The target is bacterial integration host factor subunit beta.

Target sequence: MDTVTKKELIDRIAEQTGEKRVAVKVVVQAFLDEIVEELEQGNRLEFRDFGVFETKKRAQRVAQNPKTLEKVQVPSKRTVKFKPGRMMKNKVSGD

Starting minibinder: SRLERRARRFLRLVNFLIEDQRRQGNPGVVAMLERIRAKAEVVFAAAAAGDDSPEYRDRLEPLQREFARVVPIANEDDERRRQ

Structure prediction before any mutation:
């Protein structure tokens, strides 16, 4: 298992497209920033043939402190969820 | 406001490239970007305060064009350093 970084992808994209590396950096970063901006506003992002990003609010819950065994109230929070599209699921599973 | 959101998005990208060019050791490009940032911060502050005057609305697009001109300069410096 390898960790692939943003830098590695940017370098690869620039090489494959023939675009200048700093220009690719700026475009890629702007795209990622727009995804975060829309999710921060609670919007749903649908990328056809890729997947869906959306937010989900976790309900308040009671959890147990693992050291004291005391029960504590955990407040609700928003989380980000990604649902892979059909094409991505098929490619990952080998179907 | 719409102007406030536009200025915030632009500033986020300008700050990204400032940090990137600092890591690359490119102080000339950083200085150009810092000047653009200073001007964009004036627009953002006015928009955040609710000032919707045409003067501020018309300032952002030229700053975006200035930023776009810096990118090729950064590319030329990057290519030179890699050679």
């Amino acid at each position: 298992m390898d960790t692939v970084t943003k830098k590695e992808l940017i370098d690869r994209i620039a090489e494959q497209t023939g675009e200048k590396r700093v220009a690719v950096k700026v475009v890629v970063q702007a795209f990622l920033d727009e995804i975060v901006e829309e999710l921060e506003q609670g919007n749903r992002l649908e990328f056809r043939d890729f997947g869906v990003f959306e937010t989900k609010k976790r309900a308040q819950r009671v959890a147990q402190n693992p050291k004291t065994l005391e029960k504590v109230q955990v407040p609700s929070k928003r989380t980000v969820k990604f649902k892979p599209g059909r094409m991505m699921k098929n490619k990952v599973s080998g179907d | 406001s719409r102007l406030e959101r536009r200025a915030r998005r632009f500033l986020r990208l300008v700050n990204f490239l400032i940090e990137d060019q600092r890591r690359q050791g490119n102080p000339g490009v950083v200085a150009m970007l810092e000047r653009i940032r200073a001007k964009a911060e004036v627009v953002f502050a006015a928009a955040a305060a609710g000032d919707d005057s045409p003067e501020y609305r018309d300032r952002l697009e030229p700053l975006q064009r200035e930023f776009a001109r810096v990118v090729p300069i950064a590319n030329e410096d990057d290519e030179r350093r890699r050679q």

Every structure and every effect described here comes from a computer's prediction, and nothing is measured.

Each step starts from the best design so far, which we call the template. We begin with K39R, on the binder's helix 2, where the lysine has no lasting contact with the target. Predicted affinity: essentially unaltered. The arginine makes no lasting contact either, as suits a like-for-like swap away from the interface, and the template stays.

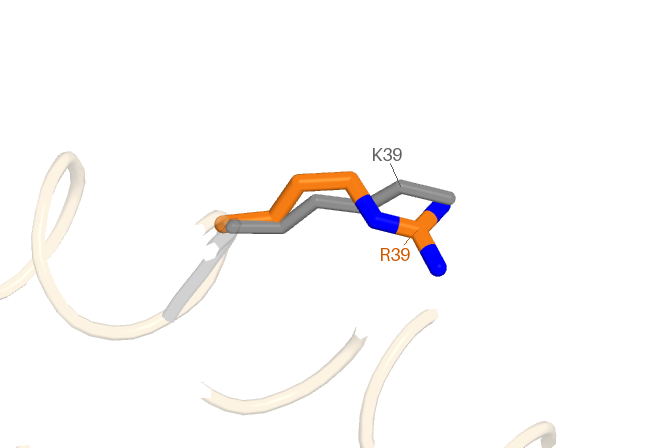
Binder mutation K39R, with no target residue near enough to draw; close-ups show the old side chain in gray, the new one in orange and target residues in blue. Here and below, any dashes link polar atoms that lie close in one sampled model; some don't hold up in repeat predictions, and the text doesn't count them.

Now take R5E and R9N on helix 1, with E79D on helix 3. R5 grazes the target's Q41, R9 forms salt bridges with its E34, E37 and E38, and E79 pairs with its K20. If the binder takes on all three, its engagement is predicted to be impaired. D79 keeps its salt bridge, but N9 only brushes E34 and E37, while E5 hydrogen-bonds to Q41 and brings negative charge near E37. Losing positive charge opposite an acidic patch is a plausible cause, though we cannot separate the mutations.

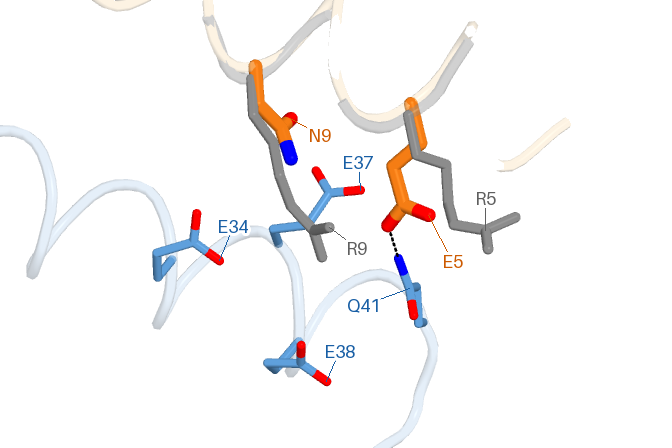
Binder mutations R9N and R5E, with target residues E34, E37, E38 and Q41.

Next come R12E, L13N and F67Y. On helix 1, R12 pairs with the target's E37, and L13 lies against its V26, Q29 and A30; F67 reaches V26 from helix 3. So here's the deal with this variant: it is predicted to bind far worse. No reliable placement emerges. Charge reversal beside E37 could be responsible, as could added polarity around V26.

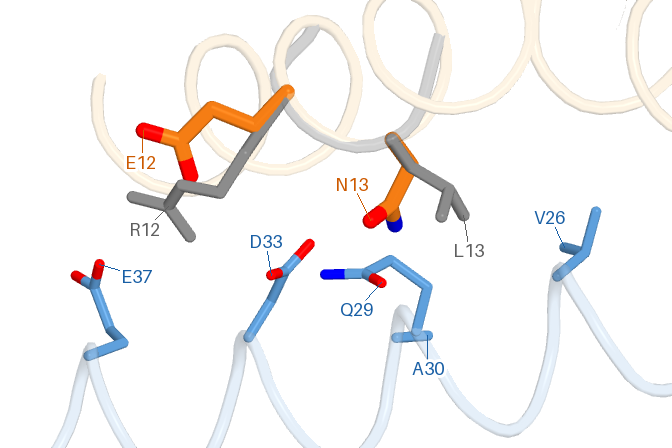
Binder mutations L13N and R12E laid onto the template's pose, with target V26, Q29, A30, D33 and E37.

F67Y, A74E and E79N all sit on helix 3, where the original residues meet the target's V26, V22 and K20, respectively. Predicted affinity: severely compromised. The docking is uncertain, but polar groups facing two valines and the loss of a charge partner for K20 could each contribute.

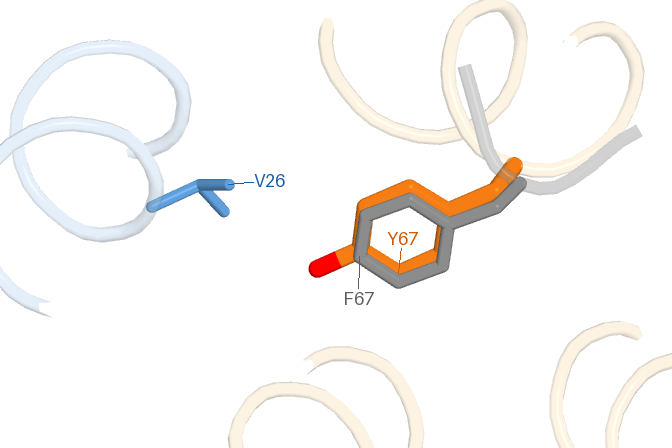
Binder mutation F67Y, with target V26.

V71K changes a helix 3 valine that rests on the target's V22 and A23. With this mutation, the modelled engagement weakens. The lysine lies against V22 and V26; elsewhere, the binder's R9 gains packing on E34, and its E79 loses the salt bridge to K20. A positive charge probably fits poorly on a nonpolar patch flanked by basic residues.

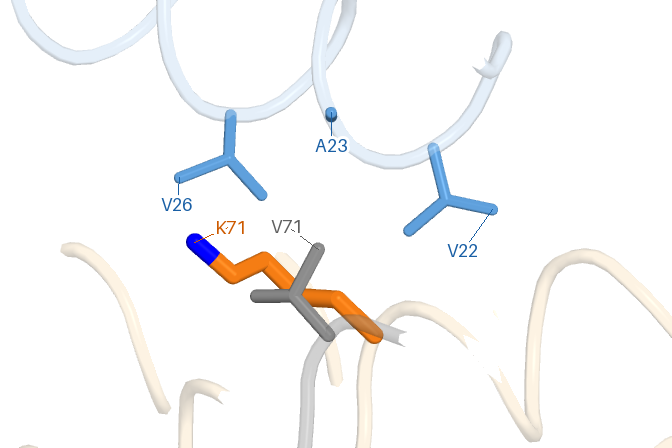
Binder mutation V71K, with target V22, A23 and V26.

R22G removes a helix 1 side chain that has no stable partner on the target. Here's the prediction for this variant: it binds about the same. The glycine has no partner either, so the arginine seems dispensable. We still have the starting design as our template.

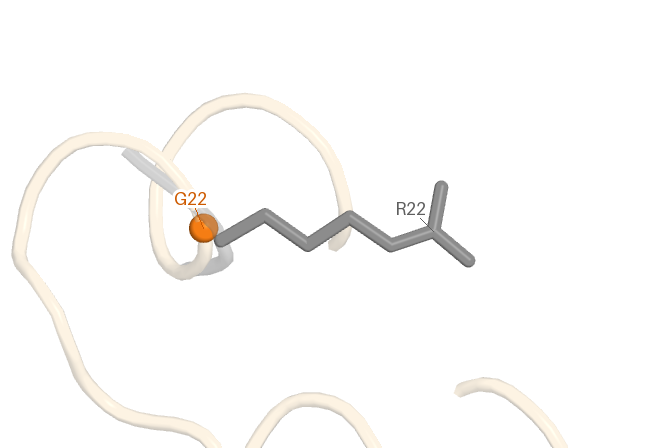
Binder mutation R22G, with no target residue in drawing range.

Consider F16L on helix 1, with N75M and D78Y on helix 3. F16 lies against the target's K25 and Q29. N75 contacts its K20 and V22 and hydrogen-bonds to the backbone of its R21 and V22, while D78 pairs with R21 and touches V22. Expected affinity: sharply reduced. No trustworthy arrangement appears. An aromatic ring, a hydrogen-bonding amide and a negative charge all go at once, so blame cannot be assigned.

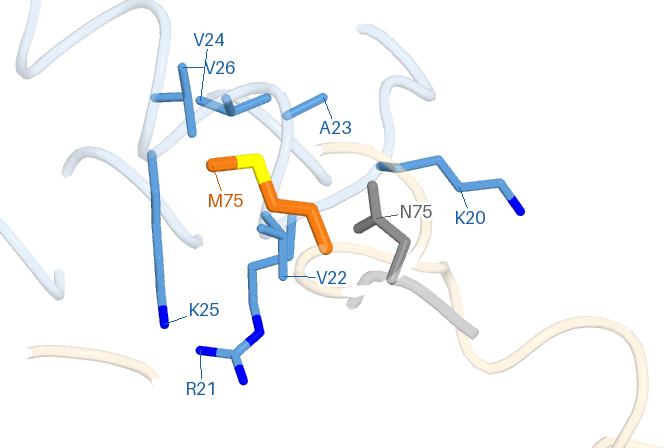
Binder mutation N75M laid onto the template's pose, with target residues K20 through V26.

F16H changes only the ring that lies on the target's K25 and Q29. If the binder takes on histidine here, its engagement will likely be impaired. The new contacts cannot be read with confidence. Histidine is smaller and more polar, and may cover the hydrocarbon parts of those side chains less well.

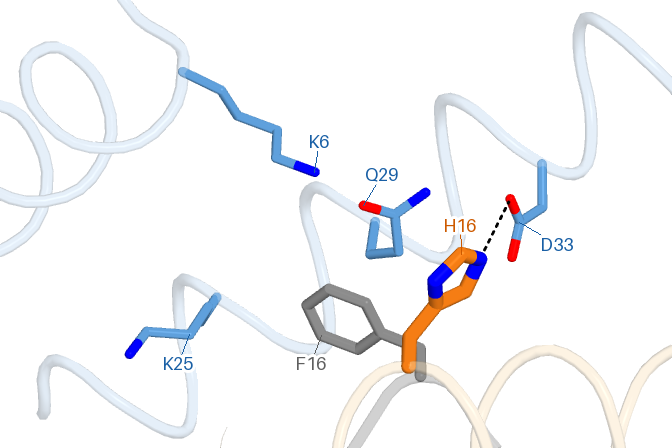
Binder mutation F16H, with target K6, K25, Q29 and D33.

F16P replaces that same phenylalanine, within helix 1. The deal with this variant is that it is predicted to bind much worse. The complex has no dependable geometry. Proline gives up the broad ring surface and lacks a backbone NH, so it may also distort the helix.

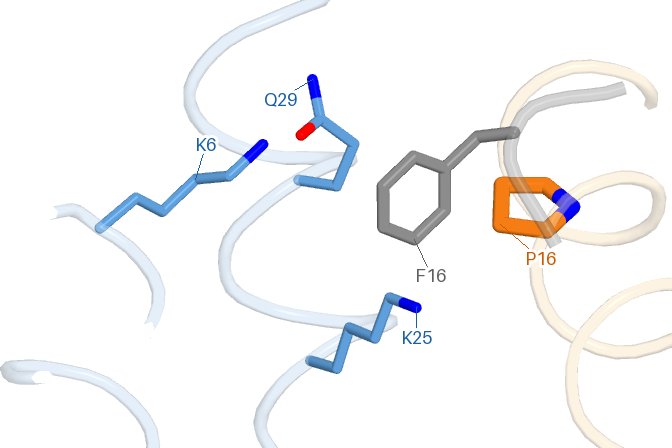
Binder mutation F16P, with target K6, K25 and Q29.

P72A sits on helix 3, where the proline makes no sustained contact with the target. Predicted affinity: improved. The alanine makes none either, and the binder's R9 even loses its salt bridge to the target's E38, so contacts do not explain the gain. Perhaps alanine steadies the helix carrying V71, A74 and N75. P72A joins the template.

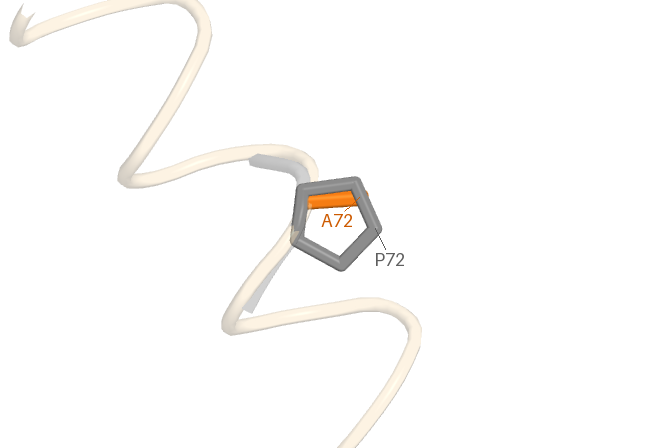
Binder mutation P72A, with no target residue close enough to show.

On that template we try R8I and L17R in helix 1, plus E79N in helix 3. R8 pairs with the target's E37, L17 rests on its V26, and E79 both packs and pairs with its K20. With these three, engagement is expected to be badly impaired. The binder finds no convincing position. Two charge pairs become impossible and a charge is aimed at a valine, any of which could matter.

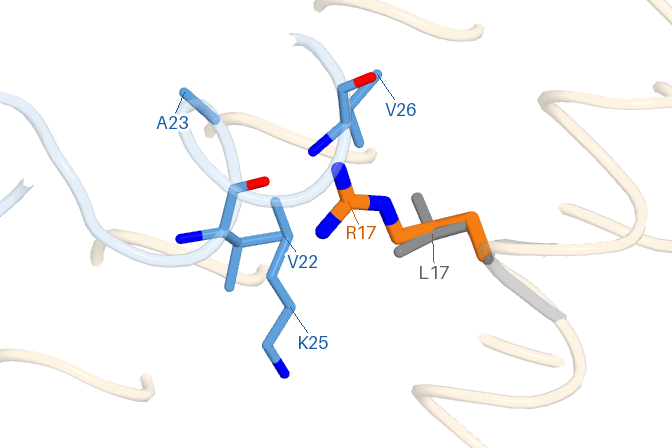
Binder mutation L17R laid onto the template's pose, with target V22, A23, K25 and V26.

G25E alters a binder loop glycine that has no regular contact with the target. So what is the prediction? This variant binds better. The glutamate has no regular contact either, which leaves the gain unexplained at the interface. It might restrict the loop, or offer distant attraction to the target's basic residues. The template now carries P72A and G25E.

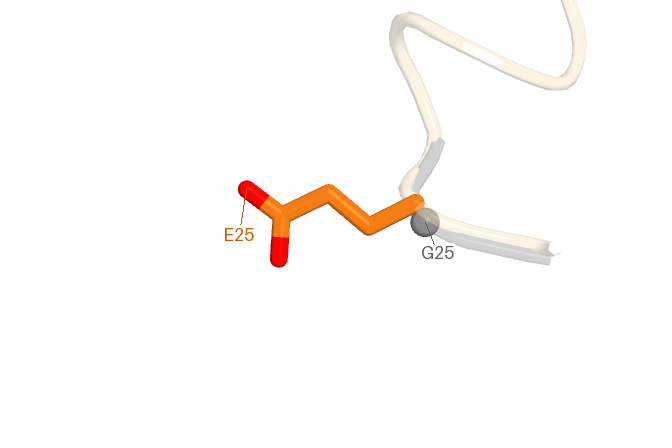
Binder mutation G25E, with no target residue nearby to draw.

N75I replaces the helix 3 asparagine that touches the target's K20 and V22 and hydrogen-bonds to the backbone of its R21 and V22. Computed affinity: heavily compromised. Isoleucine still touches K20 and V22 but cannot make those bonds. The binder's F67 also comes off V26, and its V71 off V22 and A23, suggesting that the asparagine holds this helix in place.

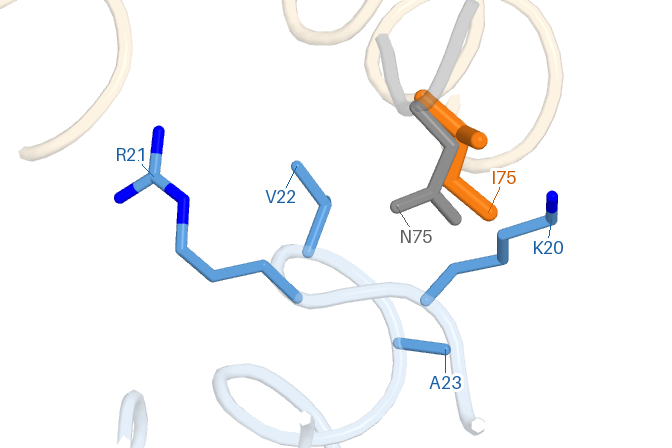
Binder mutation N75I, with target K20, R21, V22 and A23.

With F16I we return to the helix 1 ring on the target's K25 and Q29. If the binder takes on isoleucine, its engagement is predicted to fall steeply. No reliable binding mode appears. Isoleucine is nonpolar too, so the flat shape and reach of phenylalanine probably matter as well.

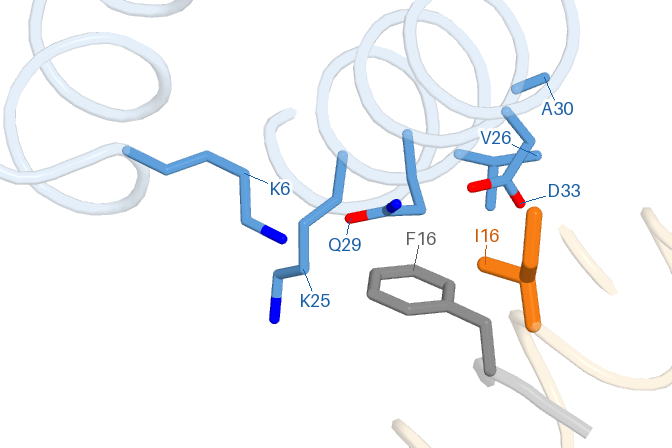
Binder mutation F16I, with target K6, K25, V26, Q29, A30 and D33.

R9N, L17M and D20Q run along helix 1. In the template, R9 pairs with the target's E34 and E37, L17 contacts its V26, and D20 forms a salt bridge with its K25. Here's the deal with this trio: it is modelled to bind far worse. Its position on the target is unresolved. Neutralizing two separate charge partners may be the cost, although the methionine could contribute.

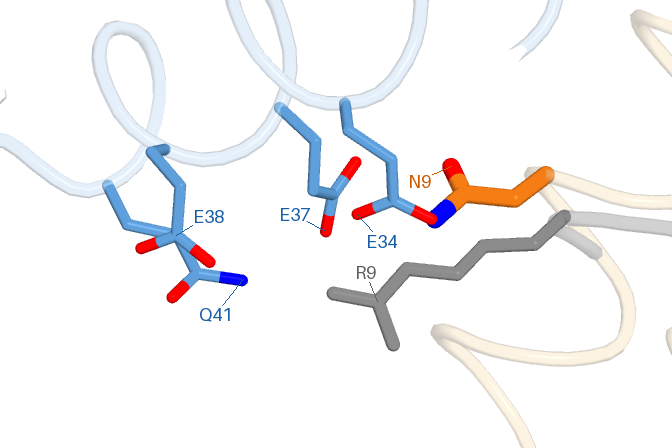
Binder mutation R9N, with target E34, E37, E38 and Q41.

Now F16M and Q21E on helix 1 accompany A74K on helix 3. F16 covers the target's K25 and Q29, the binder's Q21 has no persistent contact, and A74 sits against the target's V22. Predicted affinity: greatly reduced. Again we have no contacts we can trust. Losing the ring fits the other results at position 16, but a lysine crowding V22 is also a suspect.

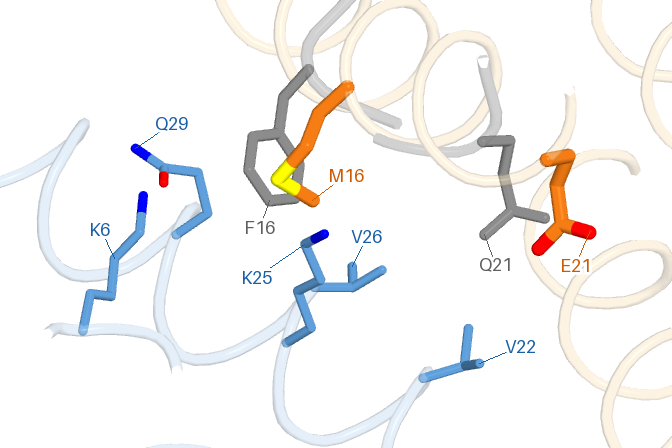
Binder mutations F16M and Q21E, with target K6, V22, K25, V26 and Q29.

D78Q changes the helix 3 aspartate that pairs with the target's R21 and touches its V22. With glutamine here, engagement will likely be severely impaired. The V22 contact survives, but the salt bridge goes. The binder's E79 also lets go of K20, and its L13 of Q29, so this charge pair may help seat the wider interface.

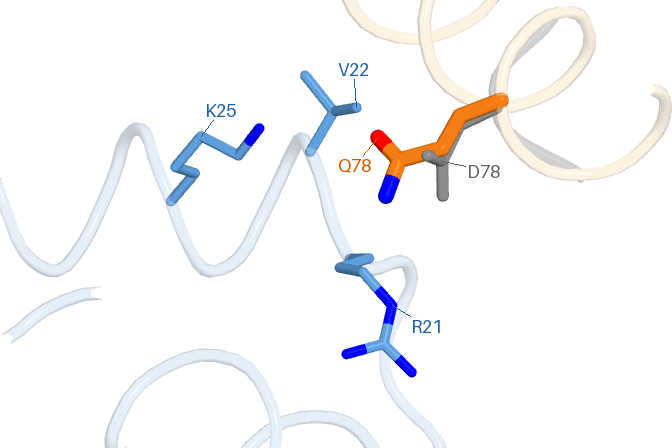
Binder mutation D78Q, with target R21, V22 and K25.

N75M, this time alone, replaces the asparagine bonded to the target's backbone at R21 and V22. The prediction for this variant is that it binds much worse. Methionine touches K20, V22 and A23, yet the hydrogen bonds vanish, and the binder's F67 and V71 lose the same contacts as with isoleucine. Nonpolar packing apparently cannot substitute for the amide.

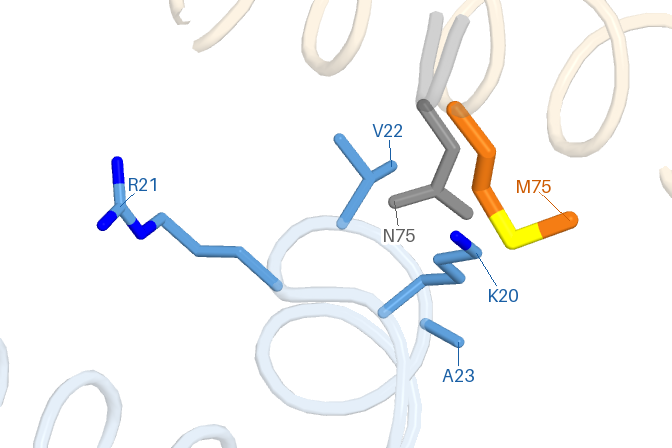
Binder mutation N75M, with target K20, R21, V22 and A23.

Take R23E and Q24E on helix 1, with R80A on helix 3. Neither arginine holds a contact with the target, and Q24 only skims its K25. Predicted affinity: improved. E24 forms a salt bridge with K25, while the binder's E23 and A80 remain without partners. The new pair may help, as may a more negative binder near the target's basic residues, but no mutation is tested alone. All three enter the template.

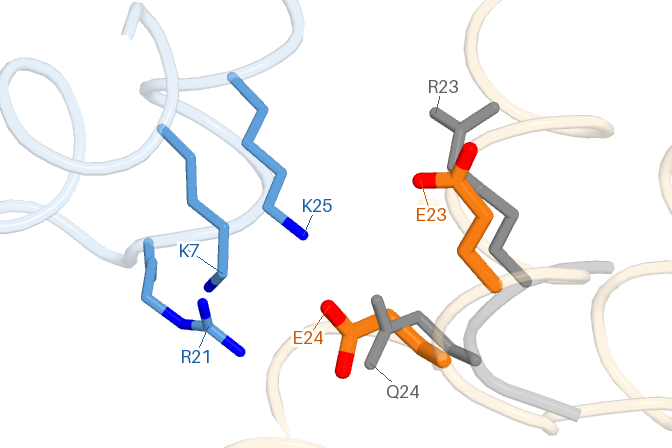
Binder mutations Q24E and R23E, with target K7, R21 and K25.

The best design overall therefore carries R23E, Q24E, G25E, P72A and R80A. It is predicted to bind far better than the start, with a confidently modelled interface.

Final sequence: SRLERRARRFLRLVNFLIEDQREEENPGVVAMLERIRAKAEVVFAAAAAGDDSPEYRDRLEPLQREFARVVAIANEDDEARRQ

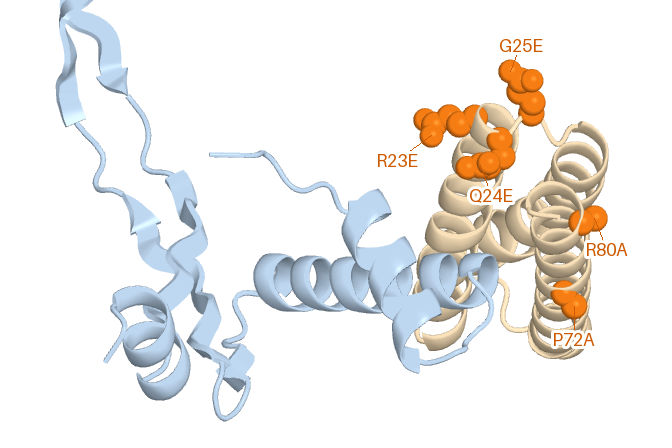
The final complex, with the target in pale blue, the binder in pale orange and side chains that differ from the start as orange spheres.

So what does this target want? The predictions favor a nonpolar center with matched charges on either side. In the center, the binder's L13, L17, F67, V71 and A74 cover the target's V22, A23, V26 and A30, and F16 lays its ring across K25 and Q29. N75 supplies an amide for the target's backbone at R21 and V22.

On the basic side, the predictions favor acidic binder residues: D78 for the target's R21, E79 for K20, and D20 and E24 for K25. On the acidic side, they favor keeping R8, R9 and R12 opposite E34 and E37. The clearest evidence is for F16, V71, N75 and D78, each changed alone; the other contact positions are tested only in groups.

The predictions argue against replacing the ring at position 16, making position 75 nonpolar, neutralizing position 78 or putting positive charge in the center. They favor preserving those contacts and refining around them, with alanine in place of the helix 3 proline and more negative charge near the end of helix 1.